# Side-chain preferences of a nanobody modelled against a bleomycin resistance protein

The nanobody studied here covers a surface of helices and loops on a bleomycin resistance protein from Gammaproteobacteria. One part of this surface is largely hydrophobic and faces the binder's second complementarity-determining region (CDR2). Beside it, a serine-rich stretch and the loop that follows face CDR1 and CDR3.

Target sequence: MSLRVVPELYCVDIDVSKHFYVDILGFSIKYQRPEEQFLFLTLDGVDLMLEGLNSEGRKWLTGDMNVPFGRGVNFQWDTNDIDNIYVRIQSLSPSSIYMELETKTYGCNDQLVTQKQFIVQDPNGYLFRFCEDS

Starting binder sequence: QVQLVESGGGMVQPGGSLRLSCAASGFHFSTYHMSWVRRAPGKGPEWVSVISSFGLMISYADSVEGRFTISRDNAKNTLYLQMNSLKPEDTALYYCARAFSLINLKIDYWGQGTQVTVSS

The two are predicted to dock like this:
């Protein structure tokens, strides 16, 4: 049995966020409830929920919501295709790159580990940290 | 070629208002952050405001917050600055600027500027 966590991200403008995740990042819509400003998105086993902050219905908020959203949290996104993802985002939405692609090497016991990483900021402020270990 | 053309400057009395516009061409406007920068006589450039590519993240310099409003219309490739409650200290050449990063406010292209003069 597989257990998973699916984050729900509140959005200032659901249509802007939909464009970012679907058209720029390449998510598919698994299902949606447009009148609730709700989207369930999936991409390669990564699931996310988006909900408009001002939509009708119950909200699960930890406090006042001020832009940028996502204060105190970021999401690590492991991938084996980081160079292609970086080029895609740089081409489609260069200003979404929060931290440019970098490569670092560390010692781990008796071997070297190389990690590539870059960070994307979504339209609301949420940070996604794309990571690939070699 | 990137072009940024500012307009809407002029002379106004203290307490007055002006609306600046910046027409952008030669690049995909909606994928870049945009900024207003001003240069007062005898001073270096001062950042005024920035708006993210999607229009949802906005910041102001302390000296203008509450008086100025930045906005953009991505369908018309146009950046705006509504300036209210103008003070003599706001007298400057106002530049439209293309910003690459919200954090570092890296600017790679500037317009020619539009003059704003606030005096009695």
């Amino acid at each position: 049995m597989s257990l998973r966590v699916v984050p729900e991200l509140y959005c200032v403008d659901i249509d802007v966020s939909k464009h970012f995740y679907v058209d720029i990042l390449g998510f598919s819509i698994k299902y949606q409830r447009p009148e609730e400003q709700f989207l369930f998105l999936t991409l390669d086993g990564v699931d996310l929920m988006l909900e408009g902050l001002n939509s009708e219905g119950r909200k699960w908020l930890t406090g006042d919501m001020n832009v940028p959203f996502g204060r105190g949290v970021n999401f690590q996104w492991d991938t084996n295709d980081i160079d292609n993802i970086y080029v895609r985002i740089q081409s489609l939405s260069p200003s979404s790159i929060y931290m440019e692609l970098e490569t670092k090497t560390y010692g781990c016991n008796d071997q070297l580990v190389t990690q590539k990483q870059f960070i994307v900021q979504d339209p609301n402020g949420y940070l996604f940290r794309f990571c690939e270990d070699s | 070629q990137v072009q940024l053309v500012e307009s809407g400057g002029g002379m106004v009395q203290p307490g007055g208002s002006l609306r600046l516009s910046c027409a952008a061409s030669g690049f995909h406007f909606s994928t870049y952050h945009m900024s207003w920068v001003r240069r007062a006589p005898g001073k270096g450039p001062e950042w005024v405001s920035v708006i993210s590519s999607f229009g949802l993240m906005i910041s102001y310099a302390d000296s203008v917050e509450g008086r100025f409003t930045i906005s953009r219309d991505n369908a018309k490739n146009t950046l705006y600055l509504q300036m209210n409650s103008l003070k003599p200290e706001d007298t400057a050449l106002y530049y439209c600027a293309r910003a690459f990063s919200l954090i570092n406010l890296k600017i790679d292209y500037w317009g020619q500027g539009t003059q704003v003069t606030v005096s009695s």

All structures are computed, and every statement about binding rests on a prediction for the interface rather than a measurement. Residues are numbered sequentially along each chain, without an antibody numbering scheme.

In the starting design, Thr31, Tyr32 and His33 of CDR1 gather around target Pro94 and Ser95. Phe54, Leu56 and Met57 of CDR2 cover the hydrophobic patch, and Ile103 of CDR3 rests on target Tyr98. Each mutant is built from, and compared with, the best design so far.

## 1. L56I and I103R

With L56I in CDR2 and I103R in CDR3, predicted binding is improved, and both are kept. Ile56 retains leucine's contacts with target Val12, Val16 and Pro123 but exchanges Asp13 for Val67, plausibly a better neighbour for a hydrocarbon. Arg103 lies against target Tyr98, as isoleucine does. Neither replacement can be credited alone.

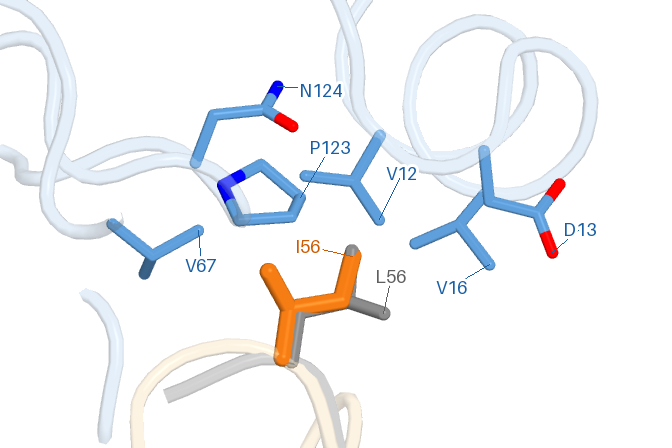
L56I among target Val12, Asp13, Val16, Val67 and Pro123, with the old side chain gray, the new one orange and target residues blue. In every panel, a dashed line is a polar contact in that particular model; the text follows the consensus of the predictions, so the two can differ.

## 2. F54M and L102V

Together, F54M in CDR2 and L102V in CDR3 are predicted to destabilize the complex severely, and both are discarded. Beforehand, Phe54 nestles against target Val16, Phe20, Ile24 and Pro123, while Leu102 only grazes target Gln121. The mutant cannot be placed reliably on the target. Loss of the aromatic ring is the likelier cause, though the pair does not isolate it.

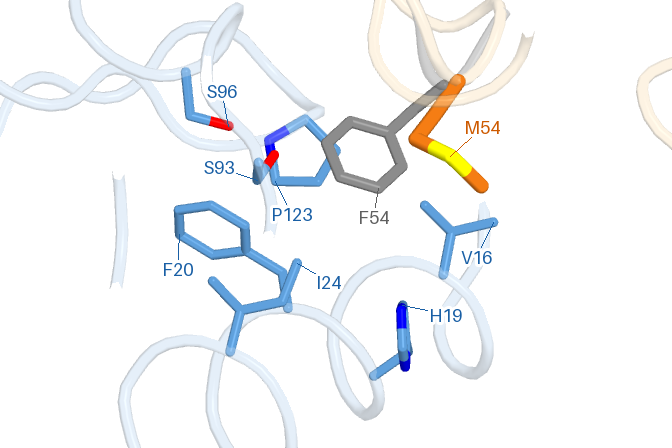
F54M, laid onto the earlier design's pose, near target Val16, His19, Phe20, Ile24 and Pro123.

## 3. S101N

The CDR3 replacement S101N comes out ahead in the prediction and is carried forward. Serine has no consistent partner, whereas asparagine just reaches target Ile97 and Tyr98. The binder's neighbouring Phe100 also gains contact with target Glu100, so the benefit may come from how the loop settles.

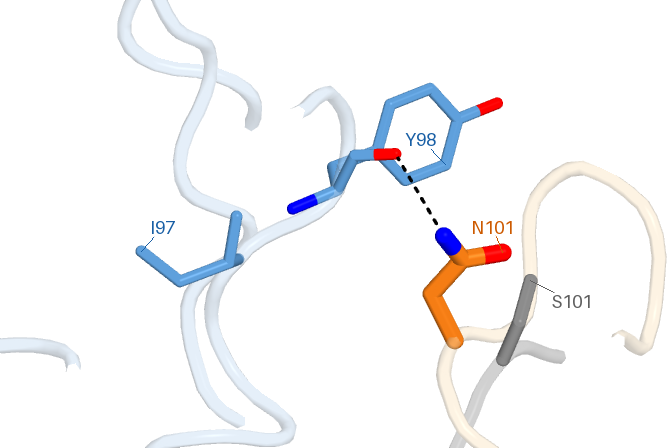
S101N beside target Ile97 and Tyr98.

## 4. F100K and R103P

Combining F100K and R103P in CDR3 leaves predicted binding essentially unchanged, and neither is adopted. Lys100 replaces packing against target Glu100 with a salt bridge, and its backbone hydrogen-bonds to target Ser95. Pro103 still touches target Tyr98 but lacks arginine's hydrogen bond to that residue's backbone and its contact with target Met99. The gains and losses may cancel.

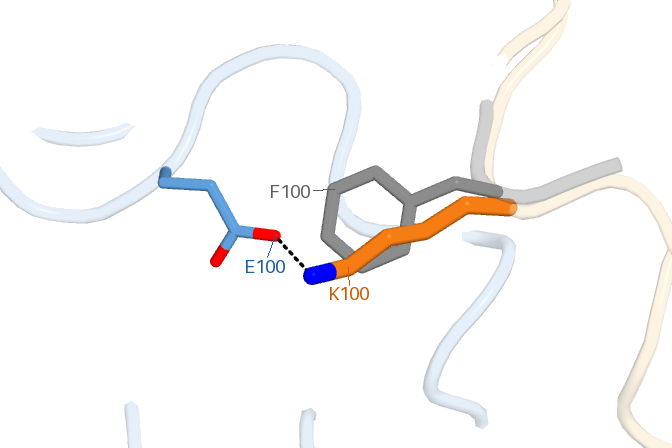
F100K next to target Glu100.

## 5. A99V

For A99V in CDR3 the predicted effect is positive, making this mutant the best design so far. Alanine and valine both merely brush target Ser95, so the contacts do not explain the gain. A β-branched side chain might steady the base of the loop.

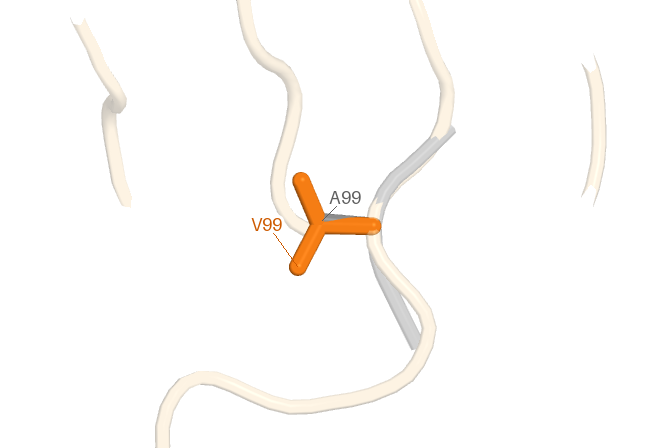
A99V, with no target residue close enough to be drawn.

## 6. T31K

In CDR1, T31K is about neutral in the prediction, and threonine stays. Lysine keeps the contact with target Pro94 and adds a hydrogen bond to the backbone of target Ser91. Around target Ser95, binder Ser53 gains a hydrogen bond, but position 31 loses its backbone-to-backbone bond and binder His33 loses the bond from its own backbone. The polar contacts appear rearranged without net benefit.

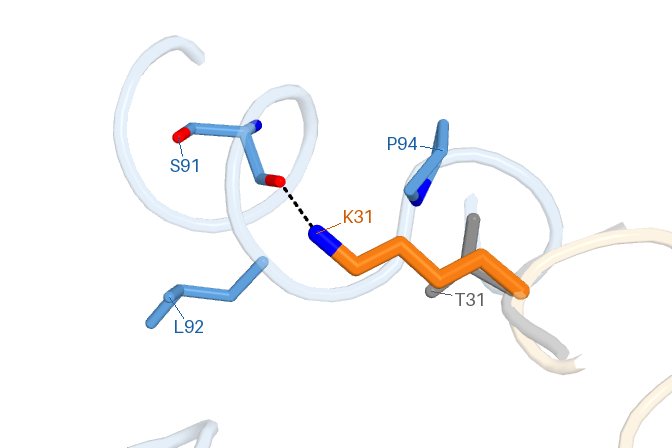
T31K near target Ser91, Leu92 and Pro94.

## 7. M57K

M57K in CDR2 sharply reduces predicted binding and is rejected. Methionine lies against target Val67, Gln121 and Asn124, whereas the lysine mutant has no dependable modelled position. Both side chains are long and flexible, which suggests that the difficulty lies in bringing a charge into a site suited to nonpolar packing.

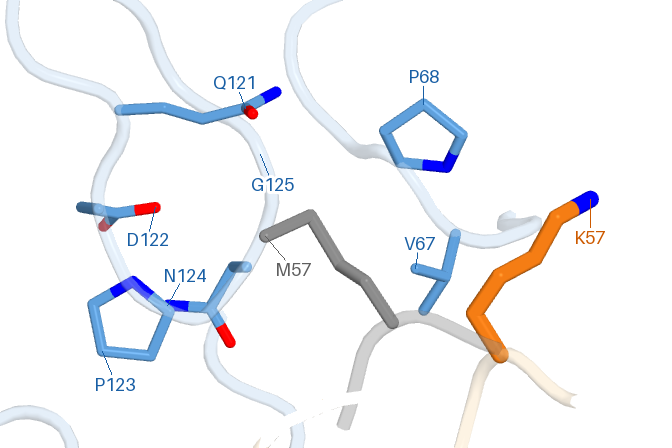
M57K with target Val67, Pro68 and Gln121 through Gly125.

## 8. H28T and S53Q

H28T in CDR1 and S53Q in CDR2 are jointly predicted to stabilize the complex, and both enter the best design so far. Ser53 scarcely reaches target Ser95, but the longer glutamine hydrogen-bonds to target Ser93 and Ser96. The backbone of binder Val99 also gains a bond to target Ser95. Position 28 makes no lasting contact in either form, so the new amide is the more apparent explanation, although it is not tested alone.

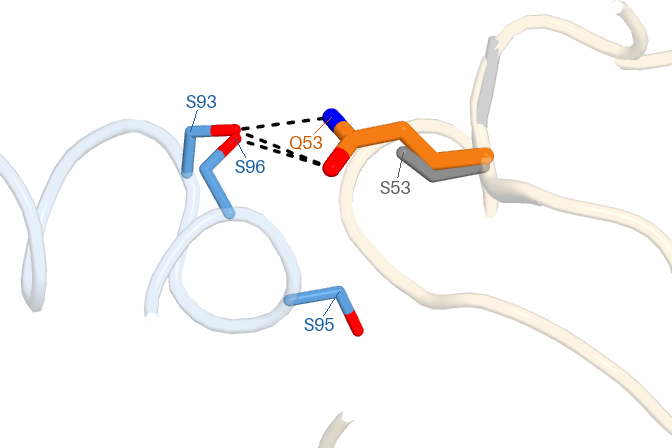
S53Q facing target Ser93, Ser95 and Ser96.

## 9. F54L

The F54L mutant comes out far behind in the prediction, so CDR2 keeps its phenylalanine. The ring spans target Val16, His19, Phe20 and Pro123, of which leucine reaches only Val16. Binder Gln53 also loses its bond to target Ser93, and binder Met57 its contact with target Asn124. Hydrophobicity alone seems insufficient: a broad, flat ring probably both fills the site and positions its neighbours.

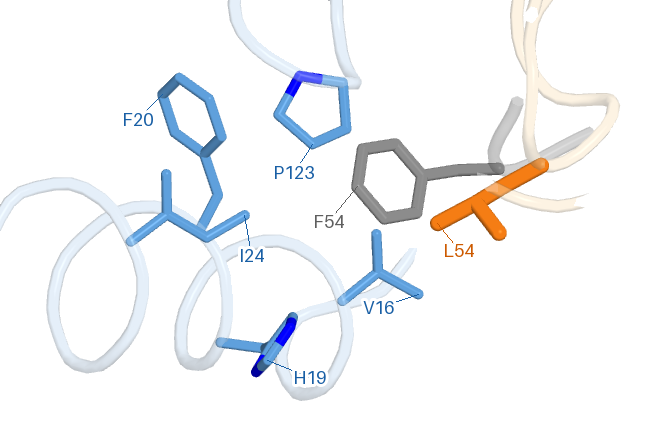
F54L among target Val16, His19, Phe20, Ile24 and Pro123.

## 10. M57V

Predicted binding is reduced by M57V, which is set aside. Methionine now stretches from CDR2 across target Val67, Gln121, Asn124 and Gly125. Valine retains only Val67, apparently because it is too short to reach the other target loop.

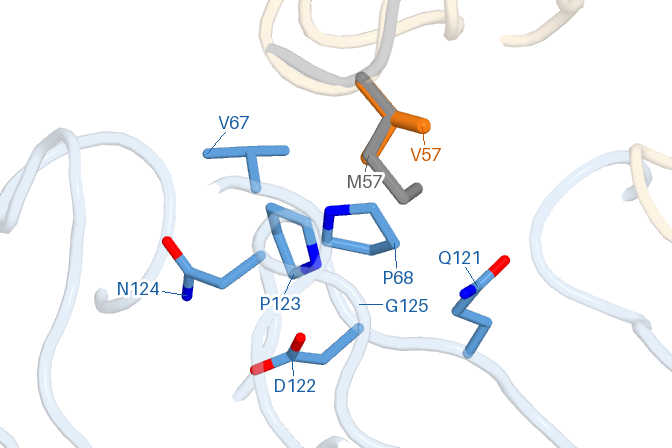
M57V near target Val67, Gln121, Asn124 and Gly125.

## 11. L102I

L102I in CDR3 finishes about level in the prediction and is not retained. Leucine's faint contact with target Gln121 gives way to isoleucine packing against target Tyr98, while binder Val99 loses its backbone bond to target Ser95. Moving the side chain's branch seems to trade one modest interaction for another.

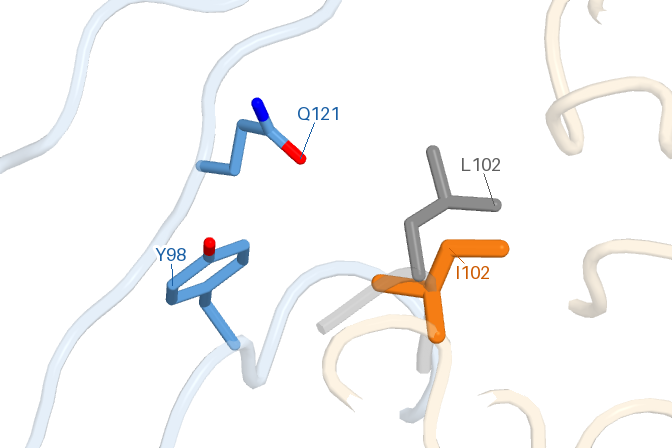
L102I with target Tyr98 and Gln121.

## 12. Q53H and F100K

The predicted effect of Q53H in CDR2 with F100K in CDR3 is negative, and both are dropped. His53 touches target Ser95 and still bonds to Ser96, but lacks glutamine's bond to Ser93. Lys100 finds no stable partner here, giving up phenylalanine's packing against target Glu100, and the backbones of binder residues 99 and 100 lose their bonds to target Ser95. Either replacement may be responsible, and a nearby opposite charge evidently does not guarantee a salt bridge.

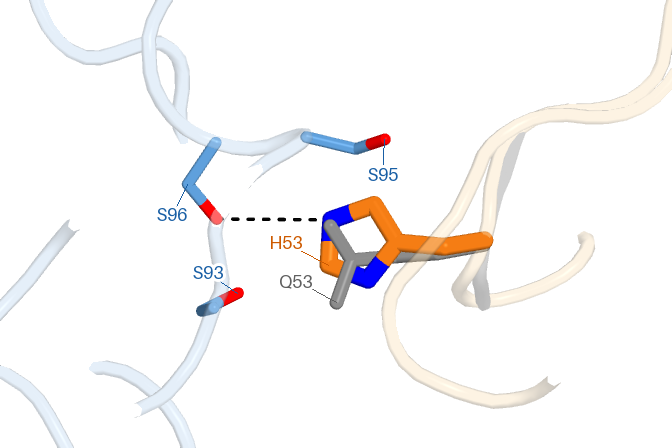
Q53H beside target Ser93, Ser95 and Ser96.

## 13. M57Y

M57Y is predicted to destabilize the complex, and methionine remains in CDR2. Tyrosine meets target Val67 and Pro68 but abandons Gln121, Asn124 and Gly125. Its rigid ring may be unable to follow the path that a flexible chain takes along this loop.

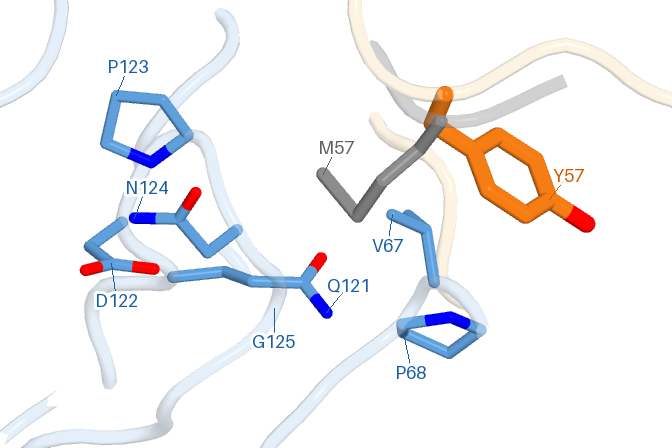
M57Y near target Val67, Pro68, Gln121 and Asn124.

## 14. M57Q and N101M

When M57Q in CDR2 accompanies N101M in CDR3, predicted binding is greatly reduced, and neither is kept. Glutamine resembles methionine in length but is polar, and holds only target Val67. Met101 packs against target Glu100 in place of asparagine's light contact with target Ile97 and Tyr98, while binder Phe100 loses Glu100.

Binder Arg103 gains a bond to the backbone of target Tyr98, but binder Thr31 loses its backbone bond with target Ser95, and binder Gln53 its bond to target Ser96. The disturbance reaches every CDR and cannot be assigned to one replacement.

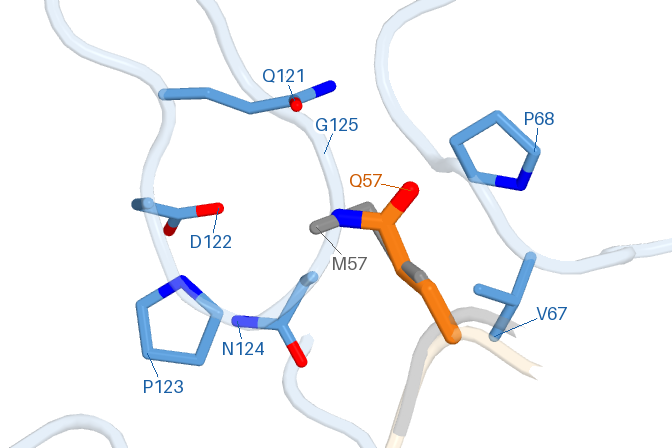
M57Q alongside target Val67, Gln121, Asn124 and Gly125.

## 15. M57H

With M57H, the mutant falls behind in the prediction, and the best design so far stands. Like tyrosine, histidine contacts target Val67 and Pro68 while losing Gln121, Asn124 and Gly125. The shared pattern in rings of different size suggests that shape and flexibility matter at this CDR2 position.

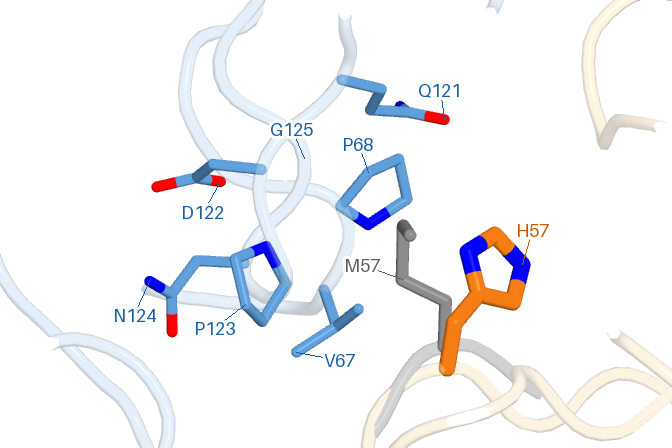
M57H with target Val67, Pro68 and Gln121 through Gly125.

## 16. H33Q and L102H

Pairing H33Q in CDR1 with L102H in CDR3 reduces predicted binding, so neither is carried forward. Gln33 reproduces histidine's packing and hydrogen bonds at target Ser95, and His102, like leucine, skims target Gln121. These direct contacts do not explain the result.

Elsewhere, binder Gln53 gains packing against target Ser95, and binder Asn101 a bond to the backbone of target Ile97. Losses may outweigh these gains, since the binder's Met57, Val99 and Arg103 let go of the target's Asn124, Ser95 and Met99, respectively.

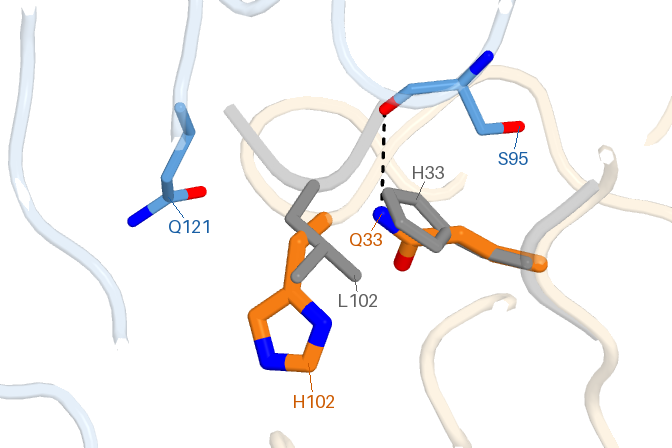
H33Q and L102H with target Ser95 and Gln121.

## 17. F100Y and N101F

The CDR3 replacements F100Y and N101F have a strongly negative predicted effect and are discarded. Tyr100 hydrogen-bonds to target Glu100, and Phe101 takes over the packing there, leaving target Ile97 and Tyr98. The backbones of binder residues 99 and 100 no longer bond to target Ser95, nor binder Gln53 to target Ser96. As in the mutant containing N101M, a bulky hydrophobic residue at 101 may displace the loop, but neither case isolates this.

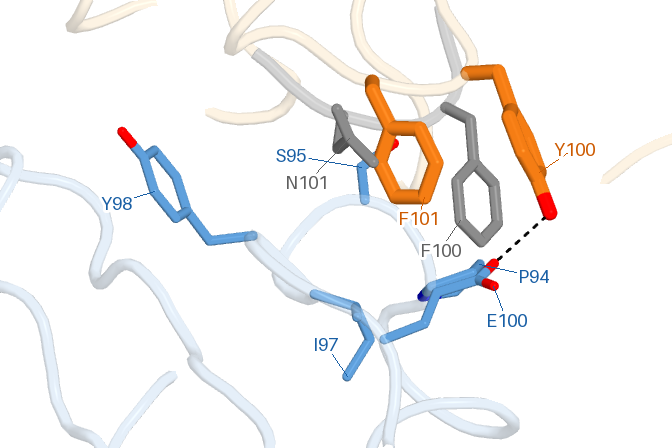
F100Y and N101F near target Pro94, Ser95, Ile97, Tyr98 and Glu100.

## 18. I56Y

I56Y in CDR2 is predicted to destabilize the complex greatly, and isoleucine is retained. Tyrosine keeps target Val12 and Val16 and both touches and hydrogen-bonds to Asp13, but loses Val67 and Pro123. Binder Met57 meanwhile exchanges target Asn124 for Pro68. The ring is probably too large for the space isoleucine occupies, and the added hydrogen bond does not appear to compensate.

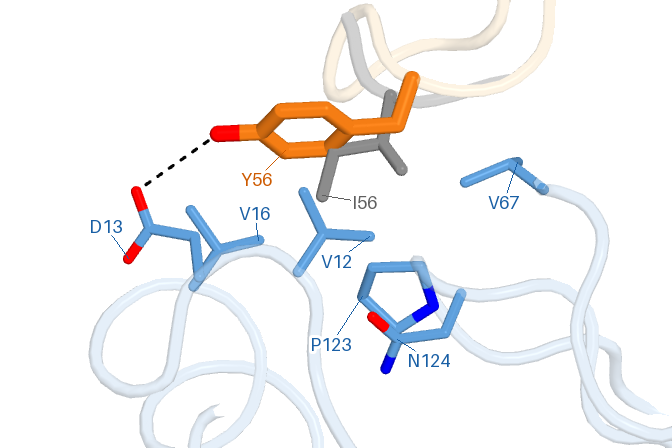
I56Y among target Val12, Asp13, Val16, Val67 and Pro123.

## The best design and what the target favors

The best design overall carries H28T, S53Q, L56I, A99V, S101N and I103R. It comes out far ahead of the start in the prediction, with a confidently modelled interface.

Final binder sequence: QVQLVESGGGMVQPGGSLRLSCAASGFTFSTYHMSWVRRAPGKGPEWVSVISQFGIMISYADSVEGRFTISRDNAKNTLYLQMNSLKPEDTALYYCARVFNLRNLKIDYWGQGTQVTVSS

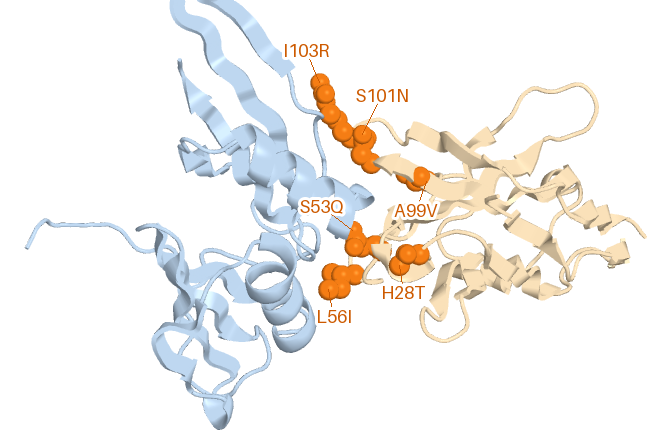
The whole final complex, with the target pale blue, the binder pale orange and side chains that differ from the start as orange spheres.

On the hydrophobic patch, the predictions favor closely fitted CDR2 side chains. These are phenylalanine at 54 against target Val16, His19, Phe20 and Pro123, a compact aliphatic residue such as isoleucine at 56, and flexible, uncharged methionine at 57, linking target Val67 to the loop from Gln121 to Gly125.

On the serine-rich stretch, they favor hydrogen bonding. Target Ser95 is held by binder His33 and the backbones of binder Thr31, Val99 and Phe100, while binder Gln53 bridges target Ser93 and Ser96. The binder's Thr31 and Tyr32 cover target Pro94. In CDR3, valine at 99 and asparagine at 101 are preferred to the starting residues, Arg103 lies against target Tyr98 and Met99, and Phe100 and Lys106 meet target Glu100 through packing and a salt bridge, respectively.

The predictions disfavor removing the ring at binder position 54, introducing tyrosine at 56, and placing short, charged or ring-shaped side chains at 57. With less certainty, they also disfavor bulky hydrophobic residues at 101. Across these mutants, a new polar contact brings no predicted advantage when it costs existing packing or hydrogen bonds.